Target, a bacterial phasin family protein (possibly one domain of it): MAFSDRMKEVFDQSVAASKELAAKAGATAQKLGEQGVLMVEIRQLEAQAQKLVGRLGAEAYQAFAERQEDTISAGSAPIRTILSELALVRESIERKEAELKLKKGN

Starting design, a 94-residue minibinder: SSEFEEIVSIGYRLIDLLEALIDALEDDDDEEEVRKLRRLTEHLRGLLREIASLHAIAASGDDDDEEIIARLREIVREIANVAQRLIDVVREAQ

Predicted structure:
């Protein structure tokens, strides 16, 4: 089948545009993959934070139920250490959430 | 989000190319190539409908859903495949 010169122009332009669009789609897939990695990392850090809150609850239970104390102090050694670790985990989550927001395009 | 809009833009630009090629080939007794392009167009329209559904789910409250991002990435890969298949059909018609 013979092509007209006009058909060849349409075909060449369509191929060029399709290559551009495939490249843009590939770049978008890469960005989405990077977002997925950050989401997994944030989920892992959130699980760590939940474990630290659970340890804090265990310390409170031991103080109230086992040692018969009426109050607990944020300054006590075990509680202070847990709170310091939780602050670091929360800071890491905040940094990764900010990075994720930037990768989502502002 | 800007990713949803970017993907939808890519999809509609591909639909425009597919429809232009279909118009160019319909008068030329290239029924097999036209059928291939029409199937690609319908597949792509289905993918765009799925993107709209994912966008609505994301807007309704479960932000940062790993499942939504993973499915969107799969759809984008399928859109890239449509672009490659378009090129293949054009080269077969030449």
């Amino acid at each position: 089948m013979a092509f007209s010169d006009r058909m060849k122009e349409v075909f060449d332009q369509s191929v060029a545009a399709s290559k551009e669009l495939a490249a843009k789609a590939g770049a978008t897939a890469q960005k989405l993959g990077e977002q997925g990695v950050l989401m997994v990392e944030i989920r892992q850090l959130e699980a760590q934070a939940q474990k630290l809150v659970g340890r804090l609850g265990a310390e409170a239970y031991q103080a109230f139920a086992e040692r018969q104390e009426d109050t607990i102090s944020a300054g006590s050694a075990p509680i202070r250490t847990i709170l310091s670790e939780l602050a670091l985990v929360r800071e890491s989550i905040e940094r990764k959430e900010a990075e994720l927001k930037l990768k989502k395009g502002n | 989000s800007s990713e949803f809009e970017e993907i939808v833009s890519i999809g509609y630009r591909l639909i425009d190319l597919l429809e232009a090629l279909i118009d160019a080939l319909e008068d030329d007794d290239d029924e097999e190539e036209v059928r291939k392009l029409r199937r690609l167009t319908e597949h792509l329209r289905g993918l765009l409908r799925e993107i709209a559904s994912l966008h609505a789910i994301a807007a309704s409250g479960d932000d940062d859903d790993e499942e939504i991002i993973a499915r969107l990435r799969e759809i984008v890969r399928e859109i890239a495949n449509v672009a490659q298949r378009l090129i293949d059909v054009v080269r077969e018609a030449q």

The site is a helical stretch of the target, roughly F3 to R43. Hydrophobic residues such as F11, L21, L32 and M39 run along it, interspersed with alanines and flanked by charged residues such as E20, K24 and K31. The starting design lays its first and third helices against this stretch. All structures here are models, and every statement about binding is a prediction drawn from them, not a measurement. Each candidate is built on the working design, the best so far, and compared with it.

With A59K and R73P, the binder's predicted grip on the target loosens sharply. A59, in helix 2, has no steady target contact, while R73, in helix 3, hydrogen-bonds to the backbone of target A29 and lies against A29, L32 and G33. The candidate yields no reliable bound structure. Proline cannot donate a backbone hydrogen bond and may disrupt helix 3, though neither change is tested alone.

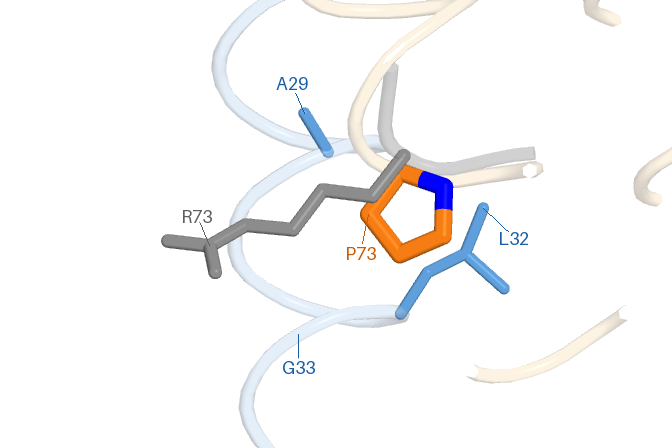
R73P beside target A29, L32 and G33, with the old side chain in gray, the new one in orange and target residues in blue. Each close-up shows one of several predicted models, with close polar atoms joined by dashes; the description keeps to bonds found in a majority of the models.

Relative to the working design, E3D and L21F make a poorer predicted binder. The shorter D3 keeps the salt bridge to target K31 and hydrogen-bonds to Q35, but leaves L32. At binder position 21, leucine touches target F11 and S14, whereas phenylalanine touches only F11. Binder E6, A83 and I87 also lose contacts, so the larger ring may be shifting the fit along both helices.

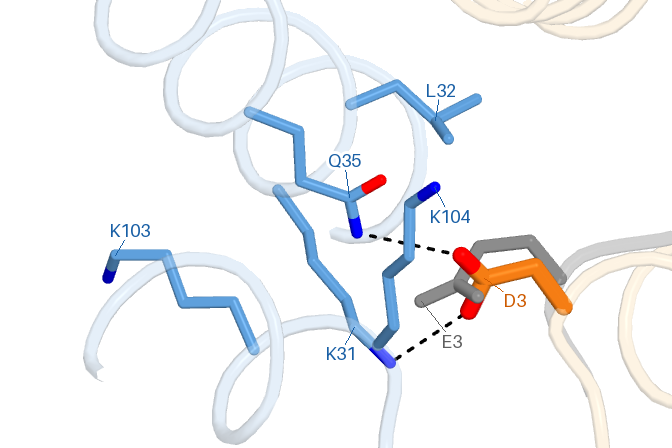
E3D with target K31, L32, Q35, K103 and K104.

When E3S and I87L are introduced, predicted binding holds steady. Serine gives up the salt bridge to target K31 and only grazes L32 and Q35, which suggests that this charge pair is dispensable. In helix 3, L87 covers target V15, S18 and K19 just as the similarly sized isoleucine does.

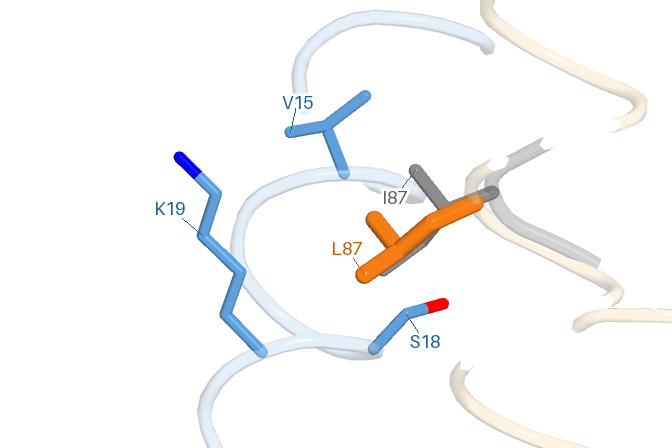
I87L with target V15, S18 and K19.

For S2E with R73D, the prediction is essentially no change from the working design. Binder position 2 loses its hydrogen bond to the backbone of target K104. D73 keeps contact with target L32 but drops the hydrogen bond to A29 and the packing on A29 and G33. Since the arginine appears replaceable, lost side-chain contacts probably do not explain the earlier result with proline.

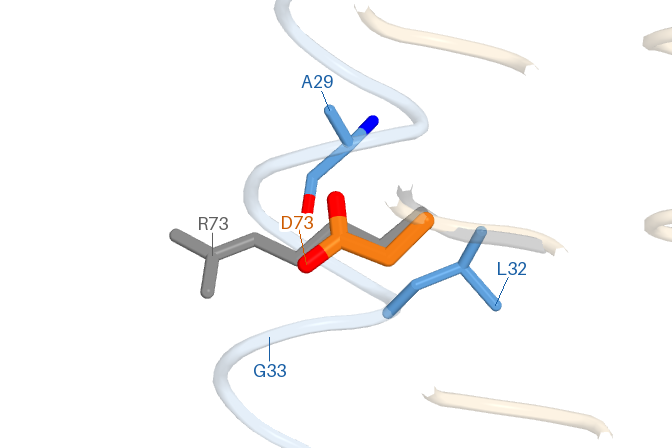
R73D with target A29, L32 and G33.

L72F is predicted to weaken binding greatly. The original leucine in helix 3 rests on target L32, and with phenylalanine the complex cannot be modelled with confidence. Both side chains are hydrophobic, so the likely difficulty is fitting a wide, rigid ring at this spot.

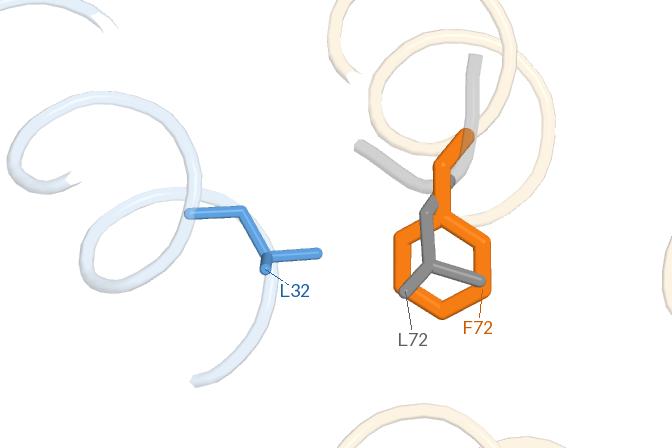
L72F with target L32.

The modelled grip of the L14Y and I69W variant loosens severely. In the working design, L14 in helix 1 meets target L21, and I69 in helix 3 meets target L32 and M39. No dependable placement emerges with the two aromatics. Either could crowd a close-fitting surface, and their effects cannot be separated.

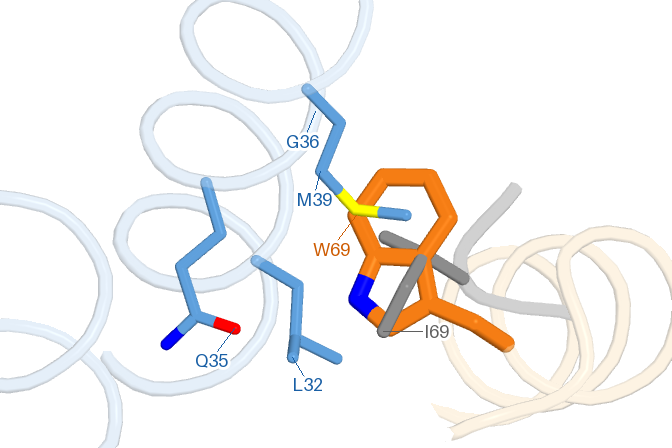
I69W with target L32, Q35, G36 and M39.

Compared with the working design, A24M and V76A make a better predicted binder. A24, in helix 1, hardly reaches target M7, while the long, flexible methionine spreads over M7, V10 and F11. In helix 3, V76 touches target A25, T28 and A29, and alanine keeps only A29. Binder I10 and R77 gain contacts with target A25 and A29 respectively, although E6 loses its hydrogen bond to T28. Methionine may add buried surface while alanine lets the helices settle closer, but the credit belongs to the pair. Both changes enter the working design.

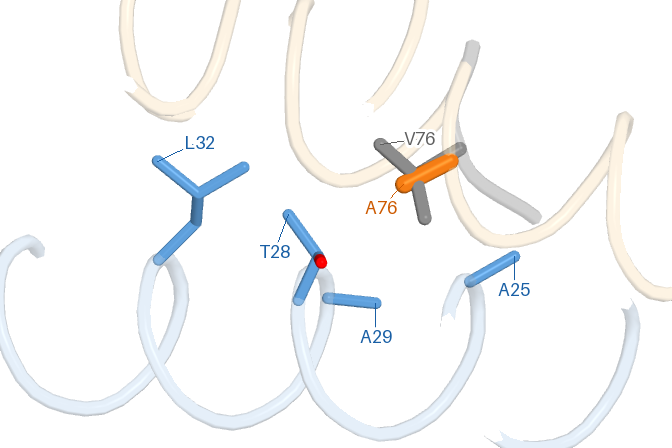
V76A with target A25, T28, A29 and L32.

With I79V introduced, computed binding stays level. Valine in helix 3 packs against target A25, which isoleucine only brushes, while binder E3 loses its salt bridge to K31 and R77 leaves A29. These small shifts may offset each other, and I79 stays.

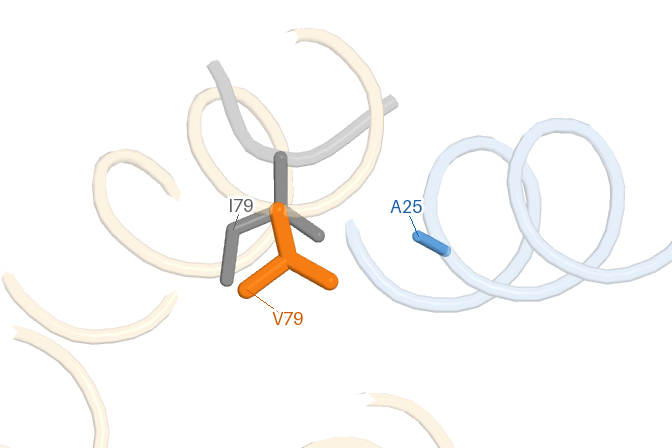
I79V with target A25.

L72Q is a predicted improvement on the working design. Glutamine makes only glancing contact with target L32, where leucine packs against it. The gains lie in helix 1: binder F4 now rests on target T28 and L32, and E6 forms a salt bridge with K24, while E3 gives up contacts with T28, L32 and Q35. Taken with L72F, this suggests that a slender, flexible side chain at 72 leaves room for a better arrangement around target L32. Q72 is carried forward.

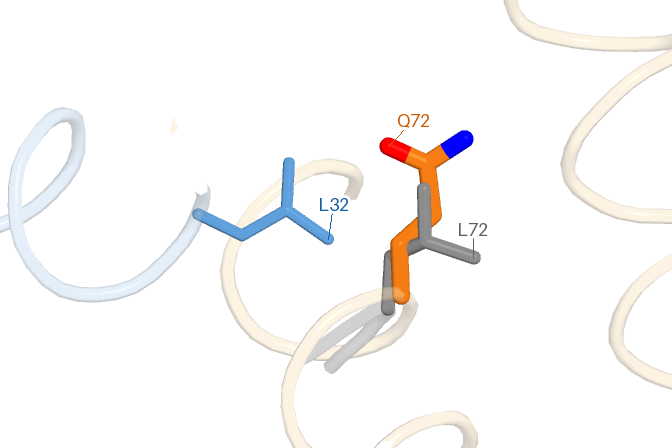
L72Q with target L32.

Together, L18M and Q94F are predicted to leave binding about the same. M18, in helix 1, makes firmer contact with target S14 than leucine does, and the terminal F94 adds target M7 to the glutamine's contact with F11. However, binder L21 loses F11 and V90 loses S14 and V15, so the packing seems to be redistributed more than increased.

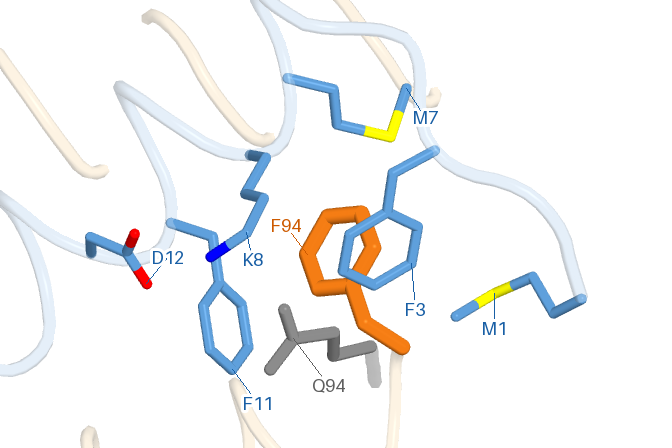
Q94F with target M1, F3, M7, K8, F11 and D12.

With D63G and E66I, the predicted grip tightens. Loop position 63 has no steady target contact before or after. E66, early in helix 3, lies on target M39 and forms a salt bridge with R43, whereas isoleucine packs on M39, V40 and R43. Binder D64 and D65 take over the pairing with R43, D64 giving up target K104 and D65 also touching M39. The binder thus appears to gain hydrophobic cover while still satisfying the arginine. Glycine may help the loop adjust, though its share is unknown. Both changes join the working design.

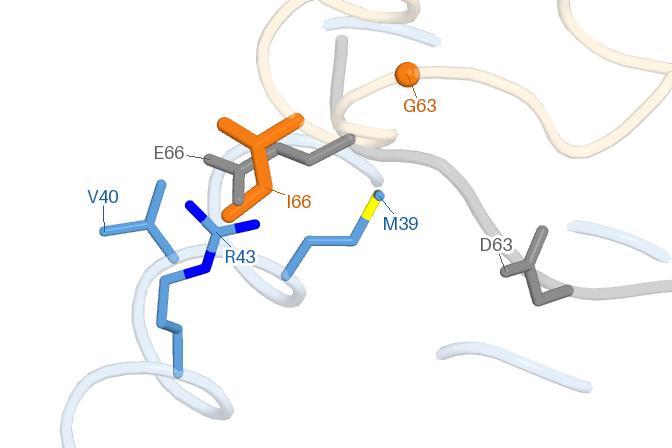
E66I and D63G with target M39, V40 and R43.

Relative to this working design, E3D and I87F give an equivalent predicted binder. D3 trades the hydrogen bond to target T28 for packing, keeps the K31 salt bridge and adds one to K24. F87 retains target K19 and exchanges S18 for V15. Elsewhere, binder Q94 gains a hydrogen bond to D12, while L25 loses F11 and D65 loses its bridge to R43. The tolerance of D3 points toward L21F as the earlier liability, although the surrounding design now differs.

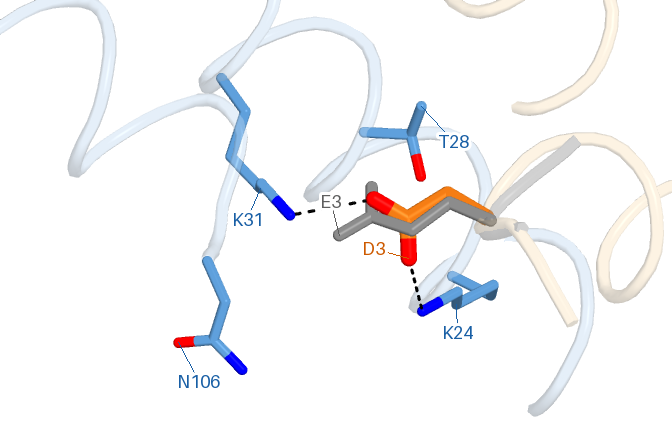
E3D with target K24, T28, K31 and N106.

When E6K is introduced with I87F, modelled binding holds steady. Binder position 6 still touches target K24, but its salt bridge becomes a meeting of two positive charges. F87 again sits on target V15 and K19, Q94 again bonds to D12, and binder R91 is no longer near the like-charged K19. The charge reversal may be cheap because flexible lysines can turn toward water, or it may be offset by the shifts around F87.

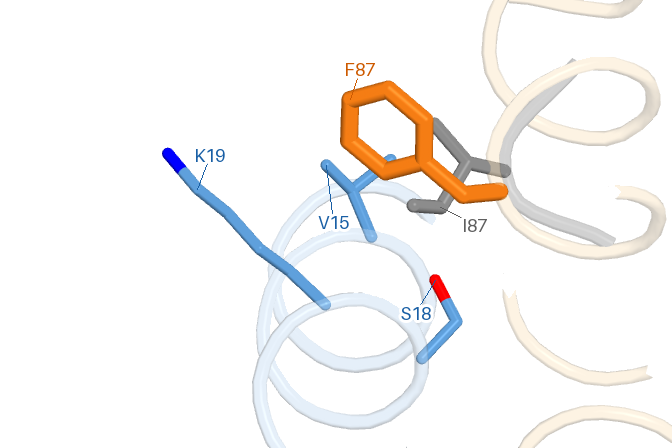
I87F with target V15, S18 and K19.

R77L with A83Y brings no appreciable predicted change. L77 touches target A29 as arginine does. A83 sits against target L21 and A22, while the much larger tyrosine reaches S18 and K19, which binder I87 then loses. Binder L86 picks up target S14 and V15. The ring seems mostly to take over a neighbor's surface, and this part of helix 3 appears able to accommodate bulk.

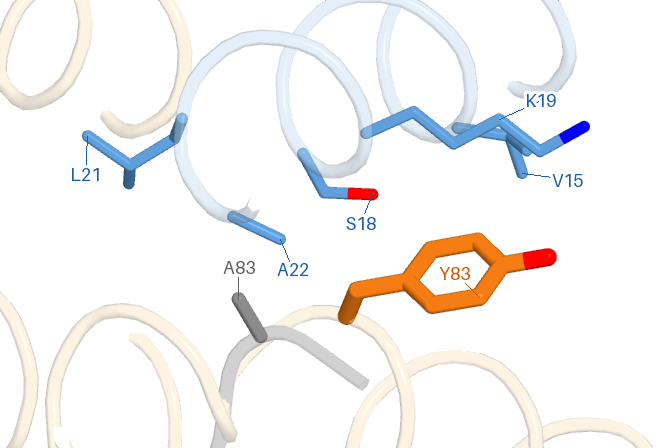
A83Y with target V15, S18, K19, L21 and A22.

I10V is predicted to leave binding unchanged. Valine in helix 1 reaches the same target residues as isoleucine, E20, L21 and K24, and binder I7 replaces E6 in packing on K24. The extra carbon of isoleucine appears to contribute little.

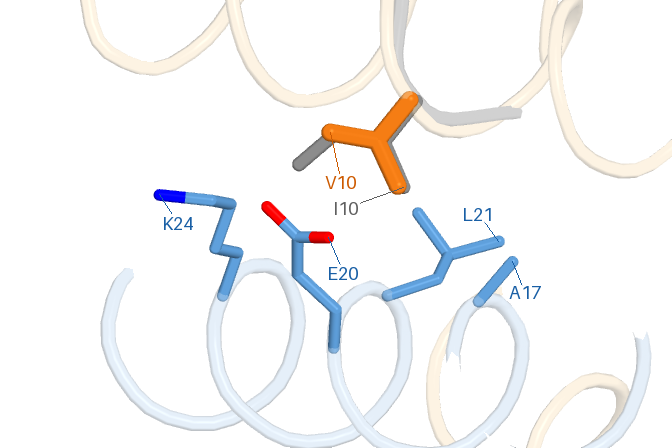
I10V with target A17, E20, L21 and K24.

The computed grip of the L25Q and I79V variant neither tightens nor loosens. Binder L25 packs on target F11, while glutamine only skims M7 and F11. V79 keeps the isoleucine's contacts with target L21 and A25. The loss at 25 may matter little because several other binder residues cover F11 in the working design.

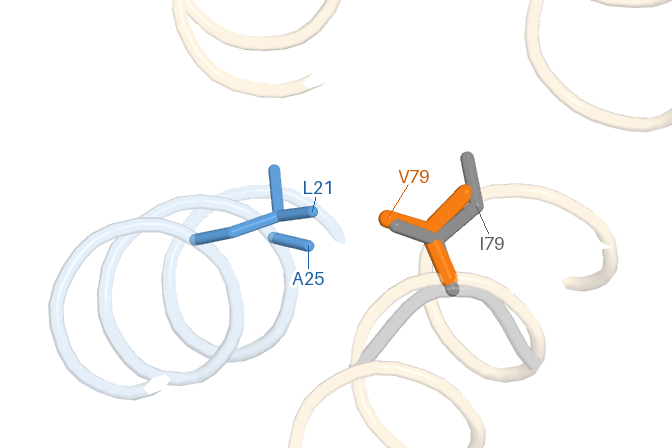
I79V with target L21 and A25.

The best design overall carries A24M, D63G, E66I, L72Q and V76A. It is predicted to bind far better than the start, with a confidently modelled interface.

Final design: SSEFEEIVSIGYRLIDLLEALIDMLEDDDDEEEVRKLRRLTEHLRGLLREIASLHAIAASGDGDDIEIIARQREIAREIANVAQRLIDVVREAQ

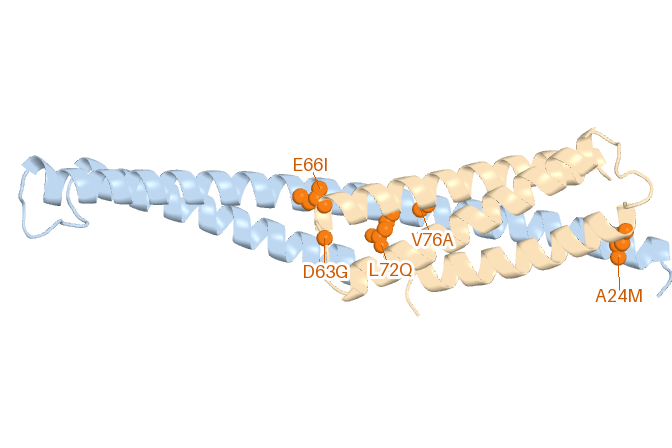
The whole final complex, with the target in pale blue, the binder in pale orange and side chains that differ from the start as orange spheres.

For this target, the predictions favor a long, largely aliphatic face on helices 1 and 3. At one end, binder L21, M24 and V90 cover the hydrophobic patch around target M7, V10 and F11, with the long methionine reaching F3 as well. In the middle, binder I7, I10, I79 and A83 meet target L21, A22 and A25, and valine serves equally at 10 or 79. Near target A29 and L32, the favored arrangement is a small residue at 76 (tested only with M24), a flexible glutamine at 72, and F4 and I69 against L32. At the other end, a branched hydrophobic residue at 66 (tested only with G63) covers target M39 and V40, while acidic D64 and D65 pair with R43.

The salt bridges at binder positions 3 and 6 look negotiable, and 83, 87 and 94 accept aromatics without predicted gain. The predictions argue most directly against phenylalanine at 72. Proline at 73 and aromatics at 14, 21 or 69 also call for caution, though each appears only alongside another change.